# A helical minibinder against a Pseudomonas phage tail assembly protein

A glutamate on one of the target's helices gave this site its character: in the starting model, tyrosines and an arginine from the binder converged on its carboxylate. The target was a phage tail assembly protein from Pseudomonas, possibly a single domain of it, and its partner was an 83-residue minibinder. All structures and all effects of mutation were computed rather than measured.

Target sequence: MSKPAPKFLTLTAENVTVRLSKTTTLNGVDQATITLRAPTVKDIRSAGQTSDGDDAQREMNLFASLADVGVKDLEGLTYKDYNRVATGYNFLVQDDEL

Starting binder: HRMIRRLRRVRRRLARAVARLEAAGTEGSAAAAFALSEGQYQLSRANLSLNLADEYGVKNRAYIADILRSGRRRIRAMERELA

Predicted structure:
Amino acid sequence: MSKPAPKFLTLTAENVTVRLSKTTTLNGVDQATITLRAPTVKDIRSAGQTSDGDDAQREMNLFASLADVGVKDLEGLTYKDYNRVATGYNFLVQDDEL
Amino acid sequence: HRMIRRLRRVRRRLARAVARLEAAGTEGSAAAAFALSEGQYQLSRANLSLNLADEYGVKNRAYIADILRSGRRRIRAMERELA
């Protein structure tokens, strides 16, 4: 009964590619997409260890690691596109067999 | 679902505290400005997660648990600045 995934996501078991609404600079190159790999438990723990109690920083550290980009690159996203990334992350890590 | 009910409650509390602190203003207080900014961020996460559950049936237990924990912390921080 759930809707299909949003059209701006391309999901596999191992990653999600997020179509951005606006081209942005990632690692010094203009991109229209960002791809996040599926996190390991280590990825999640590592992001928490480096966030210094800043909840927003923790999430951006995680996403930057999964996308192999800098945190500054994510800070450059529009809020709309950051939400697309967060949406993609949630689809990527859900266990739909539960 | 208990987790979703808790998330809706935390979202309502976040929204109320954010609205109150916005109305009070944060000029001249770095602590109040930070509390408001962090509260707004957790409210945004709560809205996104409820939309995912409502529209797509996506319920990420670990992500929601983090919002509940962090959101409650930010509610307390904003309420302290309002006192």
């Amino acid at each position: 009964m759930s809707k299909p995934a949003p059209k701006f996501l391309t999901l596999t078991a191992e990653n999600v590619t997020v179509r951005l609404s606006k081209t942005t600079t990632l690692n010094g190159v203009d991109q229209a997409t960002i791809t996040l790999r599926a996190p390991t438990v280590k990825d999640i723990r590592s992001a928490g260890q480096t966030s210094d109690g800043d909840d927003a920083q923790r999430e951006m550290n995680l996403f930057a690691s999964l996308a192999d980009v800098g945190v500054k690159d994510l800070e450059g996203l529009t809020y709309k596109d950051y939400n697309r990334v967060a949406t993609g992350y949630n689809f990527l890590v859900q266990d739909d067999e539960l | 679902h208990r987790m979703i009910r808790r998330l809706r409650r935390v979202r309502r509390r976040l929204a109320r505290a954010v609205a109150r602190l916005e109305a009070a203003g944060t000029e001249g207080s770095a602590a109040a400005a930070f509390a408001l900014s962090e509260g707004q961020y957790q409210l945004s996460r709560a809205n996104l997660s409820l939309n995912l559950a409502d529209e797509y049936g996506v319920k990420n237990r670990a992500y929601i648990a983090d919002i509940l924990r962090s959101g409650r912390r930010r509610i307390r921080a904003m309420e302290r600045e309002l006192a």

Each mutant was made from, and compared with, the parent sequence, meaning the best design up to that point.

## Around the target's terminal segments

The modeled complex suggested that Y56N greatly loosened binding. In the parent, binder Y56 on helix 2 lay against target K3, P4, P6 and F91, where the two ends of the target chain came together. The mutant could not be placed reliably. An aromatic ring suits proline and phenylalanine surfaces, and a short amide probably could not cover them.

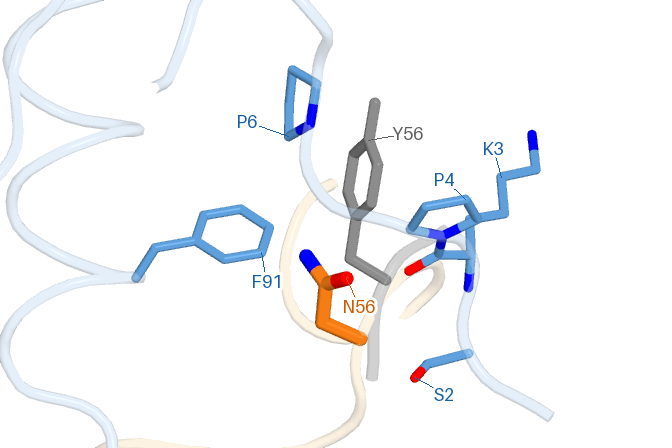
Y56N laid onto the parent's pose near target K3, P4, P6 and F91, with the old side chain gray, the new one orange and target residues blue. The close-ups each come from a single predicted structure, whose polar contacts are dashed; a bond that most other predictions lack is treated as absent in the text.

N60Y yielded a binder predicted to grip the target far less firmly. Binder N60, in the loop between helices 2 and 3, had hydrogen-bonded to target N90, and with tyrosine there no trustworthy complex emerged. The ring may have been too large for a spot suited to a short polar group.

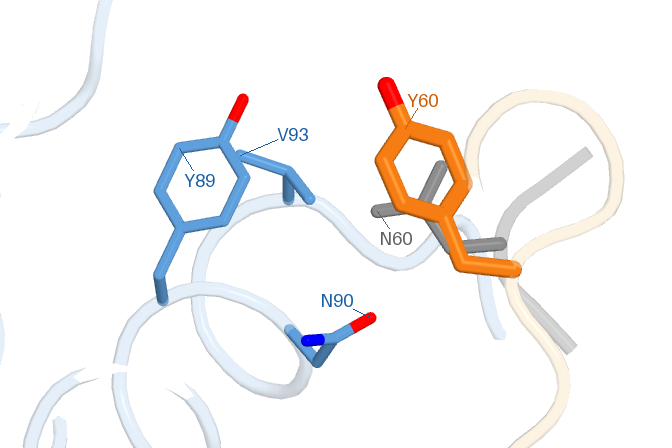
N60Y beside target Y89, N90 and V93.

What happened to computed binding with L52Y was that it went down sharply. Binder L52 on helix 2 had rested against target N90, whereas the mutant's position on the target was uncertain. My inference is that leucine fitted a space that could not take a longer, rigid side chain.

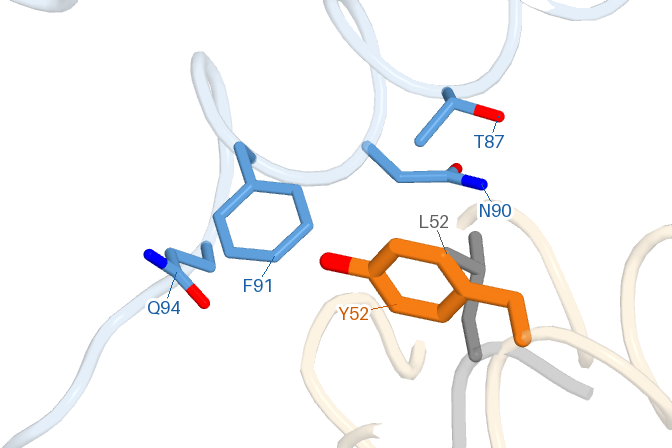
L52Y with target T87, N90, F91 and Q94.

## Polar contacts on the helices, and the connecting loop

With S44I in place, predicted binding fell steeply. The hydroxyl of binder S44, on helix 2, had made a hydrogen bond to target Y79. The mutant gave no dependable arrangement to inspect, but isoleucine cannot make that bond and adds branched bulk near the backbone, and either could have been costly.

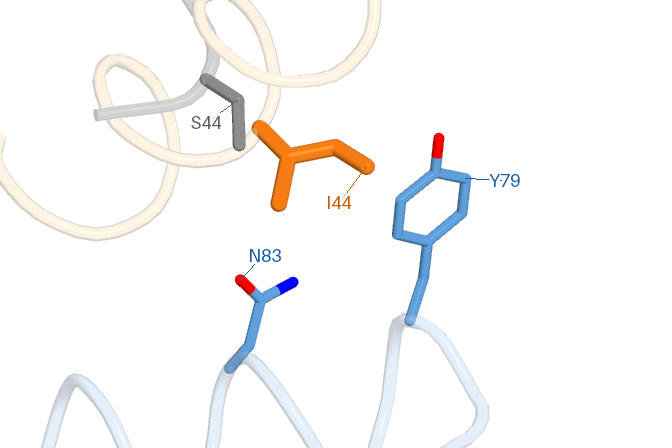
S44I next to target Y79 and N83.

According to the structural model, D66N greatly decreased binding. Binder D66 on helix 3 had formed a salt bridge with target R58, and the mutant no longer docked convincingly. Asparagine is nearly the same shape as aspartate, so the negative charge was probably what mattered.

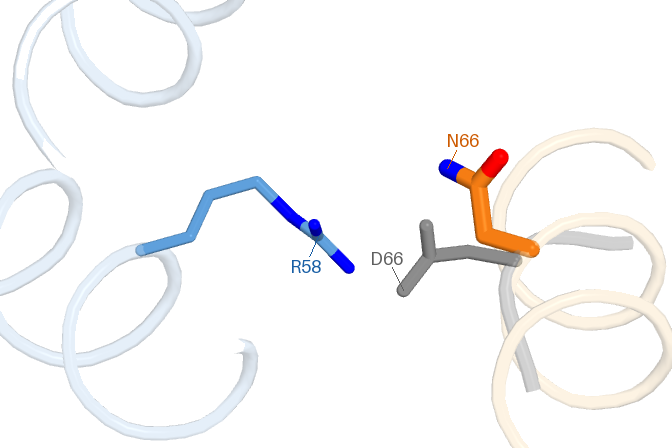
D66N superimposed on the parent's pose, opposite target R58.

The modeled complex suggested that V58G loosened binding severely. From the loop, binder V58 had tucked against target N90, F91 and Q94; the glycine mutant had no well-defined placement. Glycine removes the packing surface and makes a loop more flexible, and both may have contributed. The starting design remained the parent sequence.

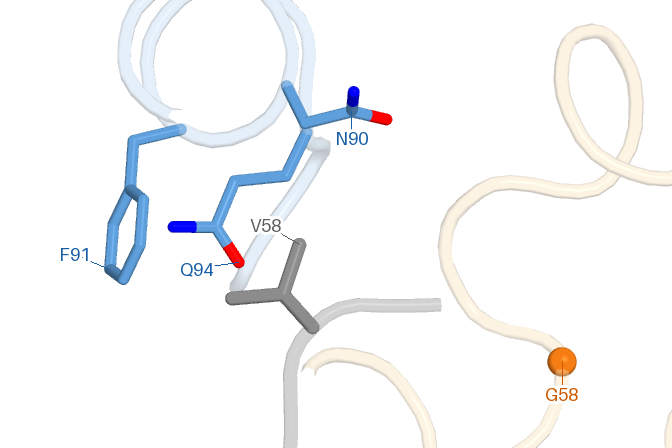
V58G laid onto the parent's pose, with target N90, F91 and Q94.

## The target's acidic patch and neighboring tyrosines

S70R gave a binder expected to grip about as firmly as the parent. Binder S70 on helix 3 had only grazed target D55 and R58. The arginine formed a salt bridge with D55 but also lay against the like-charged R58. Binder R73 meanwhile lost both its bridge to target D55 and its proximity to target R58, and binder E38 gained contacts with target D54 and the D55 backbone. One arginine seemed largely to replace another, and the mutation was not kept.

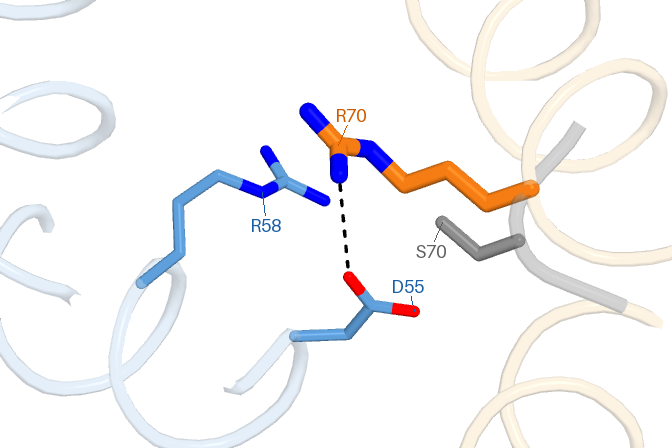
S70R facing target D55 and R58.

With Y41F, what happened to predicted binding was that it went up. Binder Y41 on helix 2 had packed against target D55, A56 and E59 and hydrogen-bonded to E59, the glutamate at the heart of the site. Phenylalanine gave up that bond and the D55 contact, stayed against A56 and E59, and reached target Y82, while binder S44 settled against target Y79. Burying a hydroxyl costs it its water, and here the hydrogen bond may not have repaid that cost. Y41F was carried into the parent sequence.

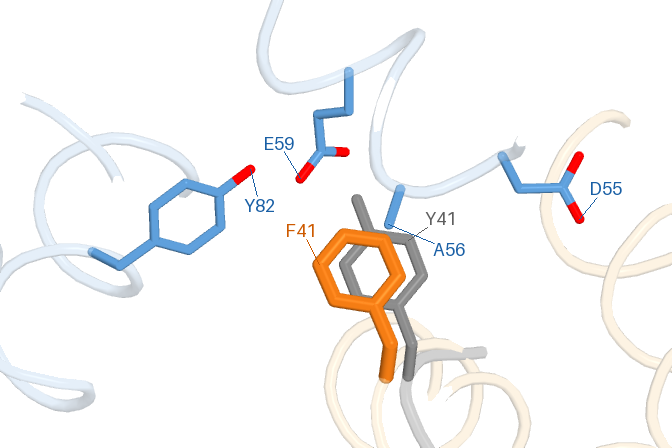
Y41F among target D55, A56, E59 and Y82.

With F41L in place, modeled binding fell a long way. Binder F41 had spanned target A56, E59 and Y82, but the leucine mutant could not be positioned with any certainty. Hydrophobicity alone was apparently insufficient, and the reach and flat face of the ring seemed to count.

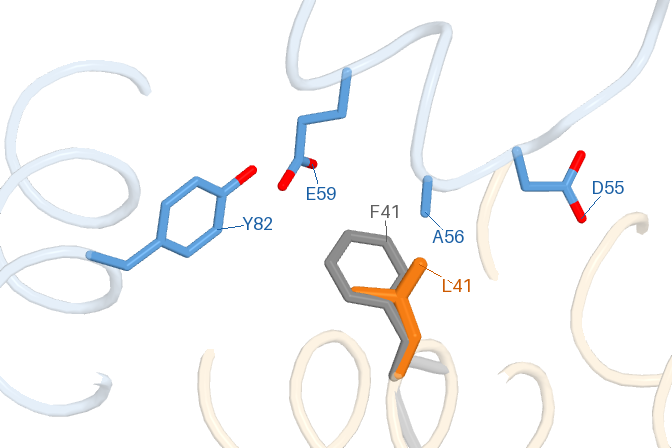
F41L overlaid on the parent's pose, with target D55, A56, E59 and Y82.

According to the structural model, S44F decreased binding. Binder S44 had both touched and hydrogen-bonded to target Y79; phenylalanine lost the bond and spread over target Y79, Y82 and N83. Elsewhere, binder E38 gained a hydrogen bond to the target D55 backbone, and binder E55 lost its salt bridge to target K3. As with isoleucine, hydrophobic bulk seemed a poor exchange for a polar contact, and serine stayed.

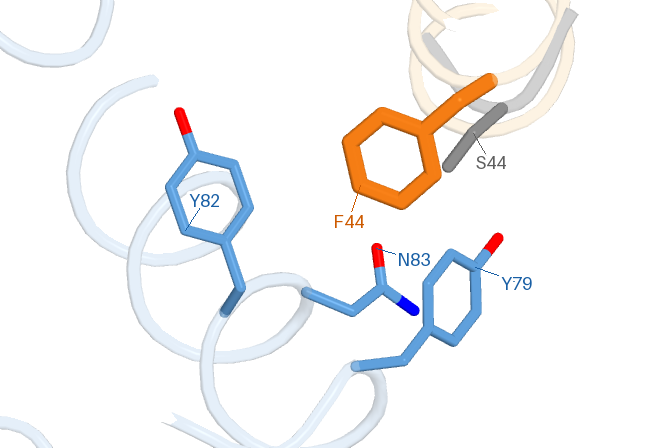
S44F against target Y79, Y82 and N83.

The modeled complex suggested that E38Q tightened binding. Binder E38 on helix 2 had held its negative charge close to target D54. Glutamine packed against D54 and hydrogen-bonded to the target D55 backbone. Binder R73 moved away from target R58, although binder S44 and L52 lost their packing against target Y79 and F91, respectively. Relief of charge repulsion is the likeliest explanation, since the amide keeps glutamate's length. E38Q joined Y41F in the parent sequence.

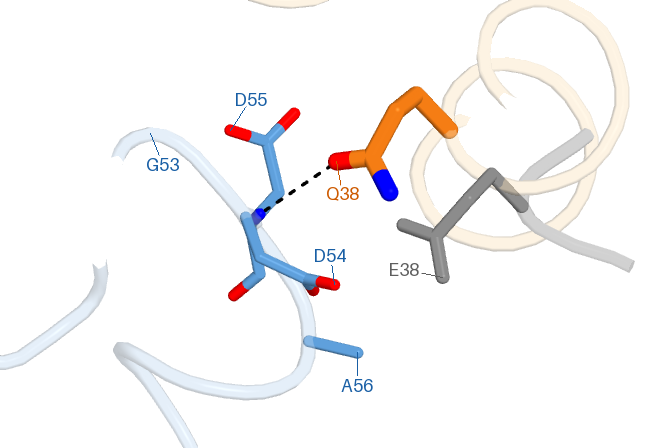
E38Q beside target G53, D54, D55 and A56.

R45N yielded a binder predicted to hold the target much less firmly. Binder R45 on helix 2 had made a salt bridge with target E59, and the mutant produced no credible complex. Asparagine is neutral and much shorter, so it presumably could neither reach the carboxylate nor balance its charge.

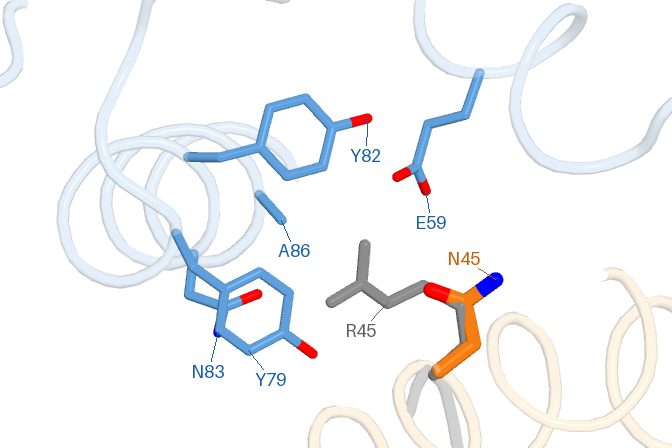
R45N placed on the parent's pose, with target E59, Y79, Y82, N83 and A86.

What happened to computed binding with R74A was that it went up. Binder R74 on helix 3 had made a salt bridge with target D55 and a hydrogen bond to the target G53 backbone, whereas alanine made no lasting contact. Helix 2 adjusted: binder Q38 traded packing against target D54 for a hydrogen bond to the target A56 backbone, binder F41 shifted from target D55 to Y82, binder S44 regained its packing against target Y79, and binder Q42 lost a hydrogen bond to target D55.

The contacts at position 74 do not explain the gain, though removing the long side chain may have let helix 2 seat better. R74A was added to the parent sequence.

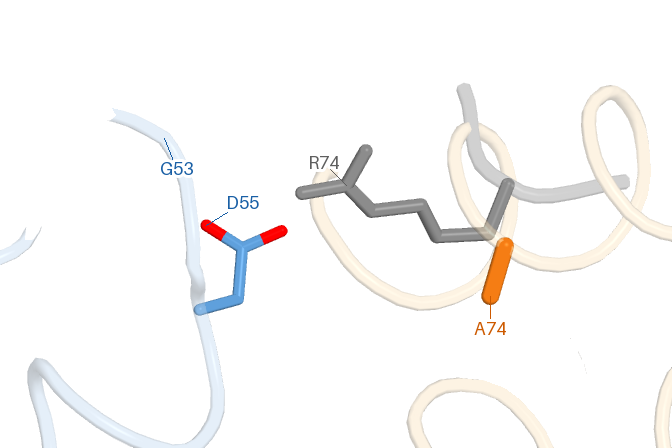
R74A near target G53 and D55.

With F41Y in place, predicted binding fell. Restoring the binder's tyrosine brought back the hydrogen bond to target E59 and kept the packing against target A56 and E59. It cost the contact with target Y82, along with the bond from binder Q38 to the target A56 backbone. Phenylalanine was thus favored in two backgrounds, plausibly because it sat better against Y82, and it was retained.

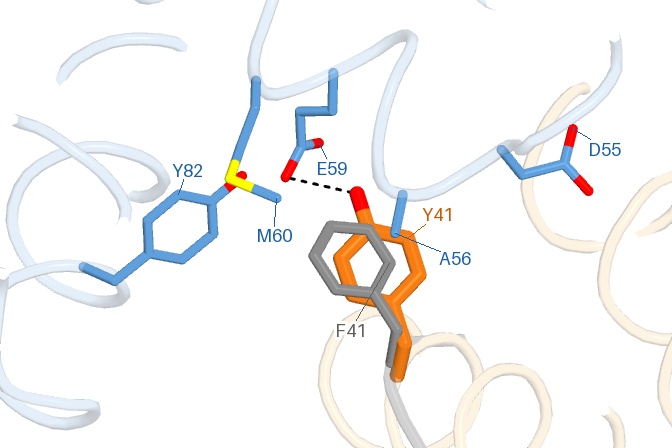
F41Y among target D55, A56, E59, M60 and Y82.

According to the structural model, S44N left binding essentially unaffected. The binder's asparagine still leaned on target Y79 but hydrogen-bonded to target N83 instead. Binder R45 gained packing against target E59, while binder K59 and R61 lost their contacts with target D95. Set beside isoleucine and phenylalanine, this suggested that the position accepted small side chains able to hydrogen-bond. The parent kept serine.

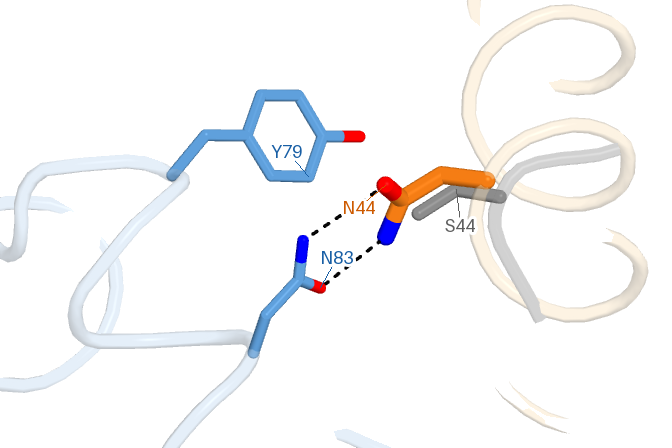
S44N with target Y79 and N83.

The modeled complex suggested that R73K did not appreciably change binding. Binder R73 on helix 3 had paired with target D55 while sitting near the positive target R58. Lysine kept the salt bridge, avoided R58 and hydrogen-bonded to the target G53 backbone, and binder R69 also bridged to target D55. These additions brought no clear benefit, perhaps because either basic residue served the same purpose, and arginine stayed.

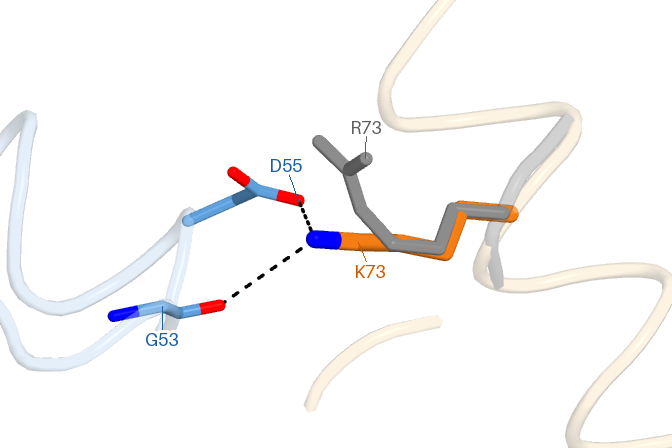
R73K next to target G53 and D55.

## The interface as a whole

The best design carried E38Q, Y41F and R74A. It was predicted to bind far better than the starting design, and its interface was modeled with confidence.

Final binder: HRMIRRLRRVRRRLARAVARLEAAGTEGSAAAAFALSQGQFQLSRANLSLNLADEYGVKNRAYIADILRSGRRAIRAMERELA

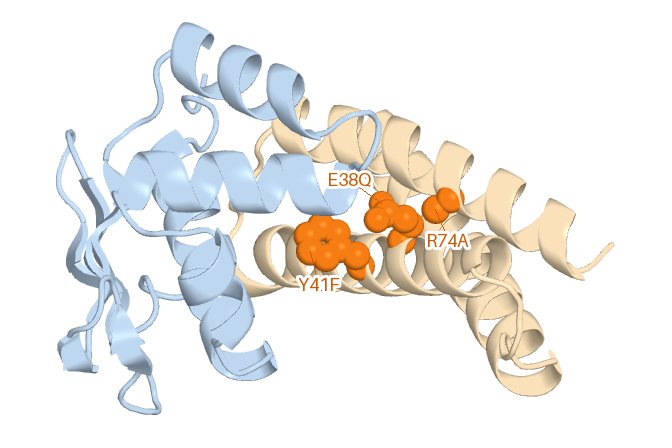
The whole final complex, with the target pale blue, the binder pale orange and the side chains changed by E38Q, Y41F and R74A as orange spheres.

The predictions favored a binder that combined closely fitted hydrophobic side chains with selected salt bridges. On helix 2, that meant phenylalanine at 41 against target A56, E59 and Y82, leucine at 52 against target T87 and N90, and tyrosine at 56 against target K3, P4, P6 and F91. In the binder's loop, they favored valine at 58 and asparagine at 60. The charge pairs worth keeping were binder R45 with target E59 and binder D66 with target R58. Binder Y63 also engaged target E59, Y89 and N90, but was never varied.

Near target D54 and D55, the models preferred a neutral amide at binder position 38 and alanine at 74, and accepted either arginine or lysine at 73 and serine or arginine at 70. Binder position 44 did best with a small polar side chain. On the binder, the predictions argued against an acid at 38, tyrosine or leucine at 41, hydrophobic bulk at 44, tyrosine at 52 or 60, smaller side chains at 56 or 58, and loss of the charge at 45 or 66.